An antibody Fv against an S100-type calcium-binding protein

The starting design is an antibody Fv that rests its three heavy-chain CDR loops on a largely helical, acidic patch of its target, an S100/CaBP-9k-type calcium binding subdomain domain-containing protein from Sauria. All structures and outcomes here come from a prediction model and its scoring, not from experiment.

Target sequence: MQDCQELTDVERAIEIVINNFHCYAVKGHKECLTPNELKDLVGQRLPHLAKGVEPLDEKIECLGDNEEAKLQFGEYWDIMGDAAKGCRMPKGKK

Starting design: VH: QITLKESGPTLVKPTQTLTLTCTVSGFSLTNSSVNWIRQPPGKALEWLGVIYLLGSTVYNAAFMSRLTITKDNSKNQVVLTMNNMDPVDTATYYCARNNKGKKPRSFEYWGQGTLVTVSS VL: DIQMTQSPSSLSASVGDRVTITCKASQDIDDNLAWYQQKPGKAPKLLIYDASSRATGVPDRFSGSGYGTDFTFTISSLQPEDIATYFCQQTEDYPLTFGQGTKLEIK

In silico complex, binder last:
Amino acid sequence: MQDCQELTDVERAIEIVINNFHCYAVKGHKECLTPNELKDLVGQRLPHLAKGVEPLDEKIECLGDNEEAKLQFGEYWDIMGDAAKGCRMPKGKK
Amino acid sequence: QITLKESGPTLVKPTQTLTLTCTVSGFSLTNSSVNWIRQPPGKALEWLGVIYLLGSTVYNAAFMSRLTITKDNSKNQVVLTMNNMDPVDTATYYCARNNKGKKPRSFEYWGQGTLVTVSS
Amino acid sequence: DIQMTQSPSSLSASVGDRVTITCKASQDIDDNLAWYQQKPGKAPKLLIYDASSRATGVPDRFSGSGYGTDFTFTISSLQPEDIATYFCQQTEDYPLTFGQGTKLEIK
Repeated sequence: MQDCQELTDVERAIEIVINNFHCYAVKGHKECLTPNELKDLVGQRLPHLAKGVEPLDEKIECLGDNEEAKLQFGEYWDIMGDAAKGCRMPKGKK
Repeated sequence: QITLKESGPTLVKPTQTLTLTCTVSGFSLTNSSVNWIRQPPGKALEWLGVIYLLGSTVYNAAFMSRLTITKDNSKNQVVLTMNNMDPVDTATYYCARNNKGKKPRSFEYWGQGTLVTVSS
Repeated sequence: DIQMTQSPSSLSASVGDRVTITCKASQDIDDNLAWYQQKPGKAPKLLIYDASSRATGVPDRFSGSGYGTDFTFTISSLQPEDIATYFCQQTEDYPLTFGQGTKLEIK
């Protein structure tokens, strides 16, 4: 039976994304983010990718101010995907 | 408690630039998008564009070349700028805010509107 | 752009009548449709969102239905204060677009 536990670069990147969720999910339910915890995560950890990304901006608006609302990990993952859409722009020559 | 109010000139000459200010109260521009919509006399509403809480904008392509929406969160103000006005741009101009929650593209809160007439 | 076509353009009915207005989208918009009431000289008032959900404070006599491209707005028993123009709006895609309106008058 082979013992292989090495993570690829992509798997390590995913682990970092997971760890950031858990770093911010501290109030109330540790397996969920409140809307304010998500806004803090996005503002502190994604300040460049999140800025000016229309789908992300709209999704954050839909969360509202209700601290009783909870985001499951799957919803957080969708938000990371939205932020990633703004990640790559062709480098302009001028 | 939530209010929006449009202000600016009511008469503009052809080719001039229109500047309208939407002043909001009862909510923060850091938490809600604001839309601009106009209505020519006796005609359908026309959506012009939106500015989101983090500052991204989407414009109606029909107006995109001459339309700019900006905001100042600390002043609770959203500003519409439309260049090269023409008599066909005569309309009542509204700013509007969406429903909270899942409905960012339907509008529960509207300003009273301001009629802008474009004529010589 | 998604075109919204309303019918009829105008309508005259008596107090207590059931009134039906239709709205057709040029492409599938699921349930992403809103209905507004606009009285002369006033801003539009949201009545229905998501095709069938009443906005806060909207009387039960106002209702909506539909999915896809064909939508219906109904006033179950017309009241004198319901004199207005009614508009649909699609919320599916930018640019957001509105129907041309139905002017409702009372006989």

Residues are numbered sequentially along each chain. Heavy Ser33 and Asn98 hydrogen-bond to target Glu61, while heavy Ser56 and the backbone of heavy Leu53 and Leu54 do the same with target Asp57. Heavy Tyr52 lies against target Glu54, Asp57 and Glu58, and heavy Lys100 and Arg105 form salt bridges with target Asp65 and Glu58, respectively. Each mutant is compared with the best design so far, called the reference.

Heavy Thr30Ser leaves the modelled interaction about the same. The CDR-H1 threonine has no steady partner, and serine only grazes target Lys39. The salt bridge from heavy Lys100 to target Asp65 disappears without evident cost, and the starting design remains the reference.

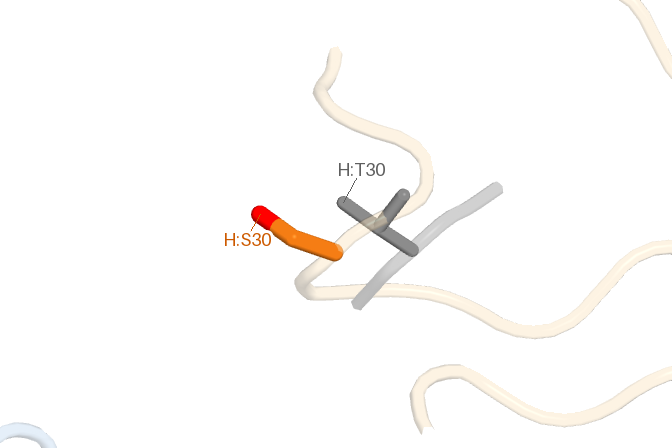
Heavy Thr30Ser has no target residue near enough to draw; close-ups show the old side chain in gray, the new in orange and target residues in blue. Here and below, any dashes link polar atoms that lie close in one sampled model; the text follows the consensus of the predictions, so the two can differ.

With heavy Leu54Phe + Gly101Lys + Pro104Leu + light Tyr94Arg, the modelled interaction gets stronger. In CDR-H2, heavy Phe54 trades leucine's contacts with target Asp57 for packing against target Lys39, Val42, Gly43 and Ile60, a mostly nonpolar surface suited to a ring. In CDR-H3, heavy Leu104 adds target Glu61 to proline's contacts with Glu58 and Cys62, while heavy Lys101, like glycine, only brushes target Cys62. In CDR-L3, light Arg94 forms salt bridges with target Glu54 and Glu58, which tyrosine scarcely reached. Heavy Tyr52 also gains a hydrogen bond to target Glu54. Packing and charge pairing may both help, but no substitution can be credited alone. All four enter the reference.

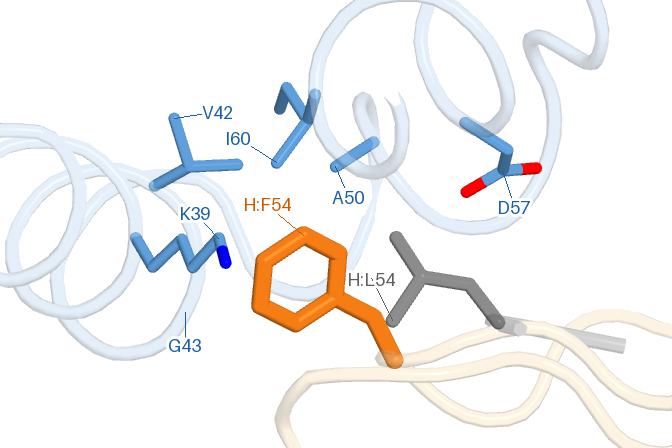
Heavy Leu54Phe is shown with target Lys39, Val42, Gly43, Ala50, Asp57 and Ile60.

The heavy Ser33His mutant is far less likely to bind, by the model. In CDR-H1, serine holds target Glu61 through both backbone and side-chain hydrogen bonds. The mutant cannot be placed reliably, so crowding by the imidazole ring is only an inference.

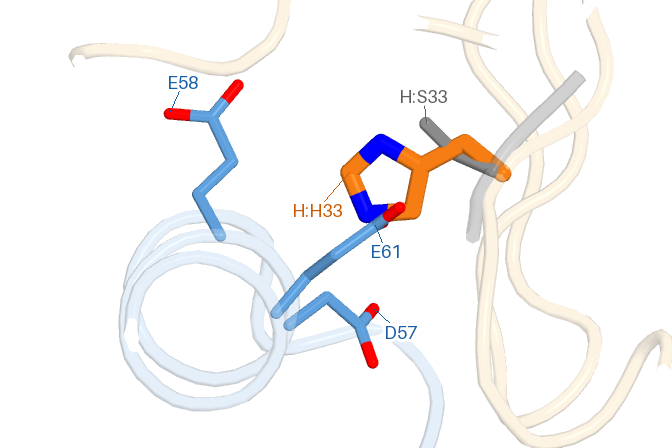
Heavy Ser33His is shown with target Asp57, Glu58 and Glu61.

Heavy Ser33Tyr is far inferior by the score and also yields no dependable pose. Tyrosine keeps a hydroxyl but carries it much farther from the backbone. Both replacements suggest that there is little room beside target Glu61, and serine stays.

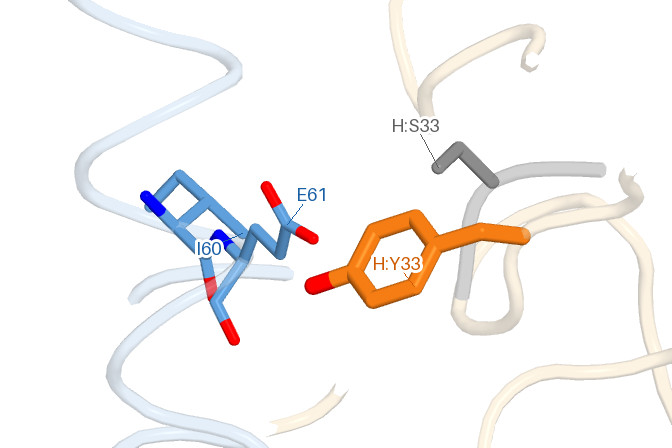
Heavy Ser33Tyr appears beside target Ile60 and Glu61.

Heavy Thr30Glu + Asn31Leu + Phe54Asp + Ser56His weakens the modelled interaction and is not kept. In the reference, heavy Thr30 skims target Lys39, heavy Asn31 hydrogen-bonds to that lysine, heavy Phe54 covers the nonpolar patch, and heavy Ser56 touches target Lys51 and bonds to Asp57. The mutant's placement is too uncertain to give new contacts. Losing the ring and those hydrogen bonds could be responsible, but their effects cannot be separated.

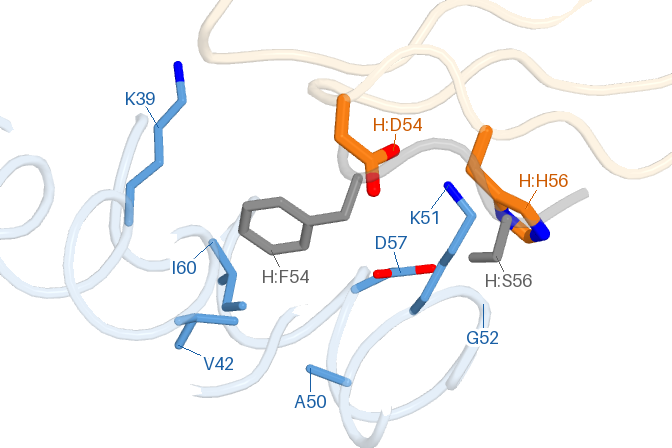
Heavy Phe54Asp + Ser56His is shown with target Lys39, Val42, Ala50, Lys51, Gly52, Asp57 and Ile60.

Heavy Tyr52Asp makes binding less likely, by the model. The CDR-H2 tyrosine lies across target Glu54, Asp57 and Glu58 and hydrogen-bonds to both glutamates. Aspartate instead puts a negative charge near target Asp57, which also loses its bond to heavy Ser56. Repulsion and lost packing are plausible causes, and the reference keeps tyrosine.

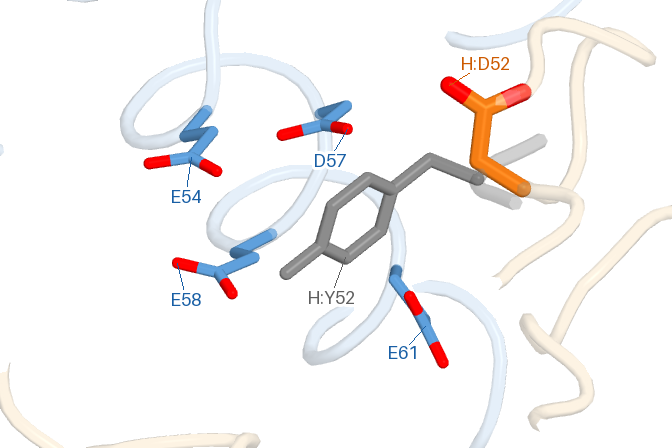
Heavy Tyr52Asp is drawn with target Glu54, Asp57, Glu58 and Glu61.

With heavy Phe54Asp + Gly55Glu + Thr57Asp + Arg105Ile, the modelled interaction becomes much weaker. Heavy Gly55 and Thr57 have no steady contacts to lose, but the mutant removes both the ring of heavy Phe54 and the charge that pairs heavy Arg105 with target Glu58. No trustworthy pose emerges. Those losses, together with added acids facing an acidic target, may explain the result, and none of these substitutions is retained.

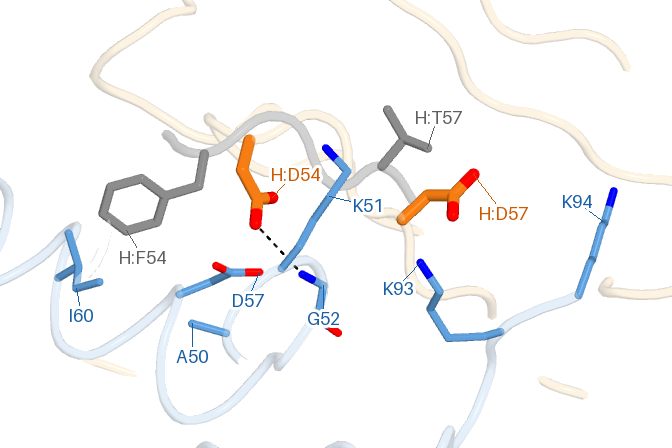
Heavy Phe54Asp + Thr57Asp is shown with target Ala50, Lys51, Gly52, Asp57, Ile60, Lys93 and Lys94.

Heavy Lys100Arg is level with the reference by the score. Either residue forms a salt bridge from CDR-H3 to target Asp65, suggesting that the shape of the basic group matters little. Heavy Tyr52 loses its hydrogen bond to target Glu58. Lysine is kept.

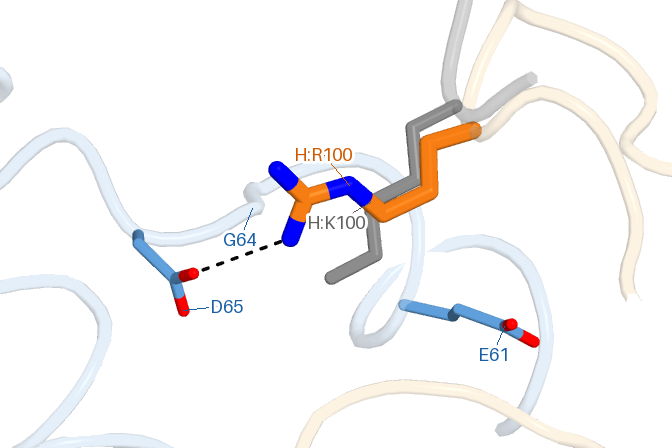
Heavy Lys100Arg appears with target Glu61, Gly64 and Asp65.

The heavy Gly55Asp mutant is about as likely to bind as the reference, by the model, and is not adopted. Glycine has no steady contact, and aspartate only just reaches target Lys51. Heavy Tyr52 gives up its packing against target Glu54 and its bond to Glu58. An acid seems tolerable at this spot in CDR-H2, perhaps because its neighbour is a lysine.

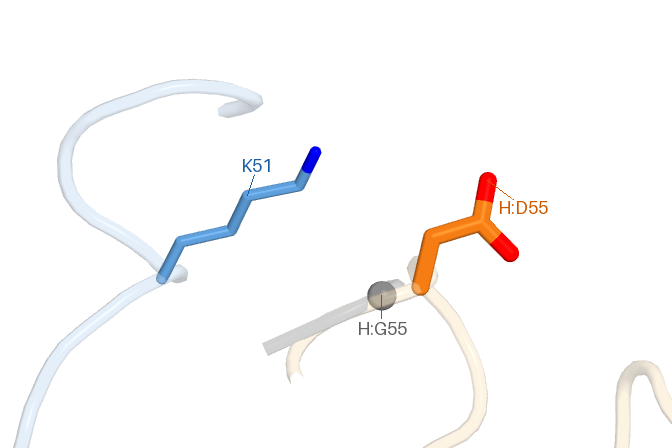
Heavy Gly55Asp is shown beside target Lys51.

Heavy Phe54Tyr makes no clear difference to the modelled interaction. Tyrosine still rests on target Val42 and Gly43, but exchanges packing against Lys39 and Ile60 for a hydrogen bond to the backbone of target Lys39. Either ring appears to serve, and phenylalanine remains.

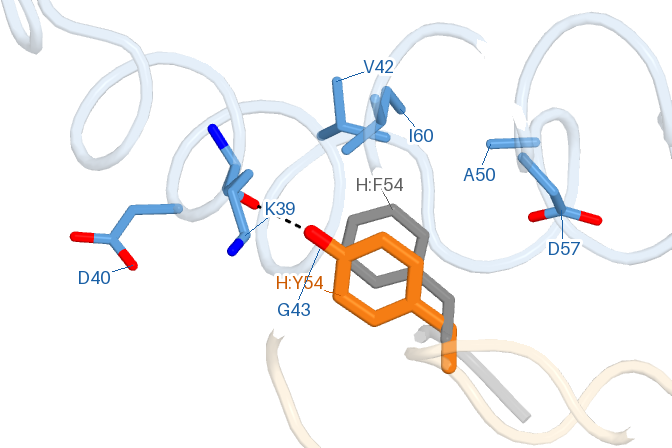
Heavy Phe54Tyr is drawn with target Lys39, Asp40, Val42, Gly43, Ala50, Asp57 and Ile60.

Heavy Asn31His is superior by the score. Asparagine offers a hydrogen bond to target Lys39, whereas histidine packs against target Asn36 and Lys39, makes a backbone hydrogen bond to that lysine and bonds to target Asp40. The polar ring probably helps by giving CDR-H1 a broader hold on this helix. Elsewhere, heavy Phe54 reaches target Ala50, heavy Ser56 bonds to the backbone of target Gly52, and heavy Lys100 pairs with target Glu61, although heavy Tyr52 lets go of target Glu54. This mutant becomes the reference.

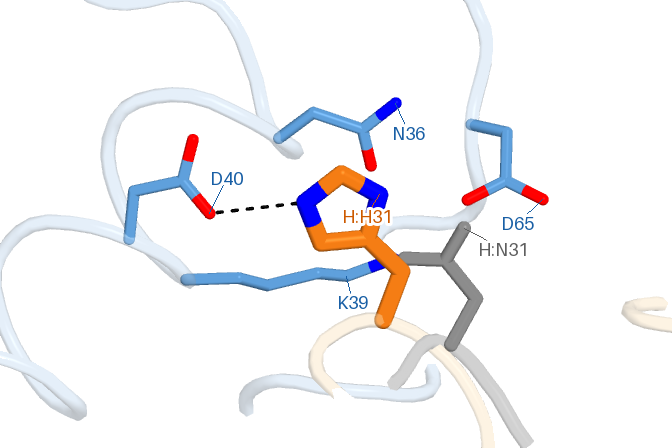
Heavy Asn31His is shown with target Asn36, Lys39, Asp40 and Asp65.

With heavy Tyr52Phe, the modelled interaction holds steady. The hydrogen bond to target Glu58 goes, but the ring still lies on Asp57 and Glu58 and now meets target Glu54. Heavy Phe54 gains packing and a backbone hydrogen bond with target Asp57. The hydroxyl seems dispensable, though tyrosine stays in the reference.

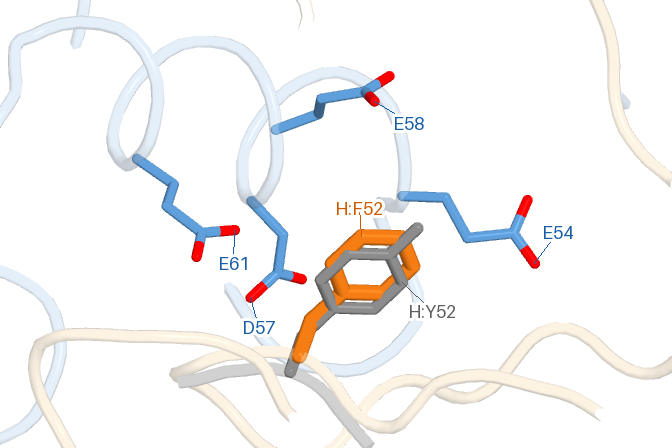
Heavy Tyr52Phe appears with target Glu54, Asp57, Glu58 and Glu61.

Heavy Ser56Arg makes the design more likely to bind, by the model. Serine hydrogen-bonds to target Asp57 and the backbone of Gly52; arginine lies along target Glu54 and forms salt bridges with both Glu54 and Asp57. Heavy Leu53 and Phe54 also settle against target Asp57. A long basic side chain spanning two acids apparently outweighs the lost contacts of heavy Val58 with target Glu54 and of heavy Leu53 with target Glu61, and the lost salt bridge from heavy Lys100 to target Glu61. The substitution is carried forward.

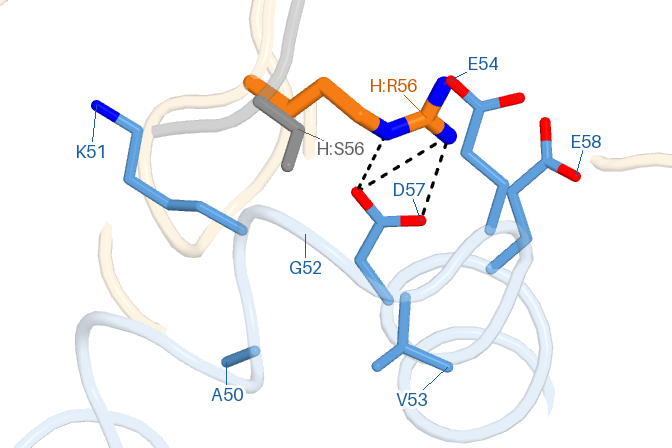
Heavy Ser56Arg is shown with target Ala50 through Glu54, Asp57 and Glu58.

Heavy Tyr52Lys is comparable to the reference by the score and is not kept. Lysine preserves the packing against target Asp57 and Glu58 and replaces the hydrogen bond to Glu58 with a salt bridge. Heavy Asn98 loses its bond to target Glu61, which may offset any gain.

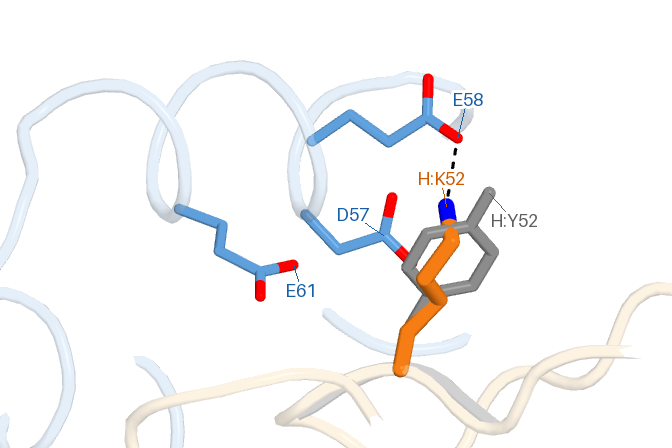
Heavy Tyr52Lys is drawn with target Asp57, Glu58 and Glu61.

Heavy Tyr52Arg + Arg97Tyr + Asn98Lys + Lys102Ile is inferior by the score. Heavy Arg52 keeps tyrosine's packing and forms salt bridges with target Asp57 and Glu61, and heavy Ile102 rests on target Cys62 and Gly64, where lysine made little contact. However, heavy Tyr97 cannot keep arginine's salt bridge to target Asp65, heavy Lys100 loses its own bridge to that residue, and heavy Lys98 finds no steady partner in place of asparagine's bond to target Glu61. These CDR-H3 losses may outweigh the gains, though no single substitution can be blamed. The reference stands.

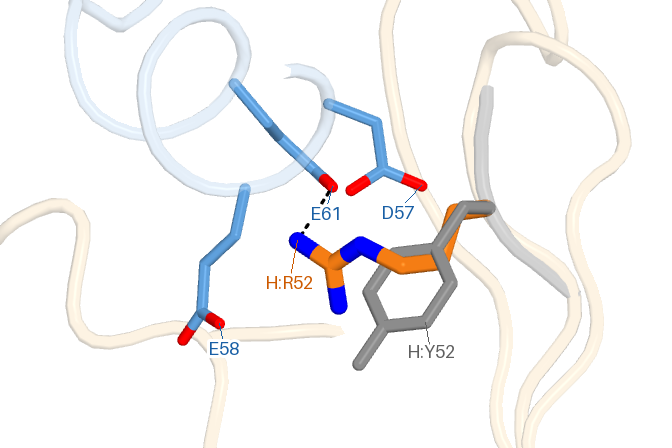
Heavy Tyr52Arg is shown with target Asp57, Glu58 and Glu61.

The best design overall carries heavy Asn31His + Leu54Phe + Ser56Arg + Gly101Lys + Pro104Leu + light Tyr94Arg. Its modelled interaction is far stronger than that of the starting design, and its interface is predicted with moderate confidence.

Final design: VH: QITLKESGPTLVKPTQTLTLTCTVSGFSLTHSSVNWIRQPPGKALEWLGVIYLFGRTVYNAAFMSRLTITKDNSKNQVVLTMNNMDPVDTATYYCARNNKKKKLRSFEYWGQGTLVTVSS VL: DIQMTQSPSSLSASVGDRVTITCKASQDIDDNLAWYQQKPGKAPKLLIYDASSRATGVPDRFSGSGYGTDFTFTISSLQPEDIATYFCQQTEDRPLTFGQGTKLEIK

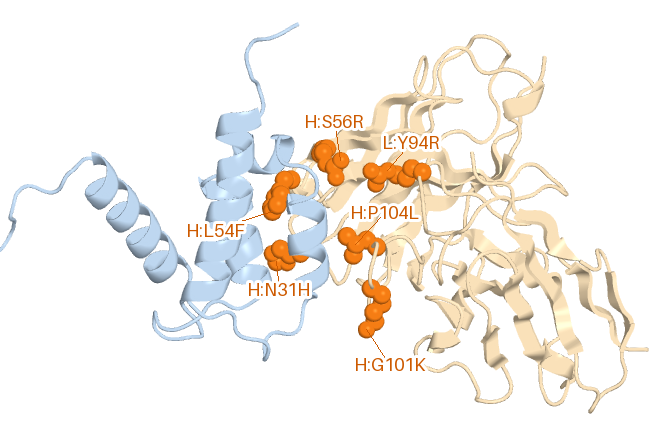
The final complex shows the target in pale blue and the binder in pale orange, with side chains that differ from the start as orange spheres.

The predictions favor a binder that meets the target's acids with well-placed positive charges: heavy Arg56 at target Glu54 and Asp57, heavy Arg105 and light Arg94 at target Glu58, and heavy Arg97 with lysine or arginine at heavy position 100 at target Asp65. They also favor a small serine at heavy position 33 beside target Glu61, histidine at heavy position 31 against target Asn36, Lys39 and Asp40, and an aromatic ring at heavy position 54 over target Val42 and Gly43. Heavy position 52 accepts tyrosine, phenylalanine or lysine, all long enough to pack there. Of the retained substitutions, only heavy Asn31His and Ser56Arg show a predicted benefit in isolation.

The predictions disfavor bulky rings at heavy position 33, aspartate at heavy position 52, and combinations that put aspartate at heavy position 54. Nor do they reward new salt bridges when these come with the loss of the CDR-H3 bonds to target Glu61 and Asp65.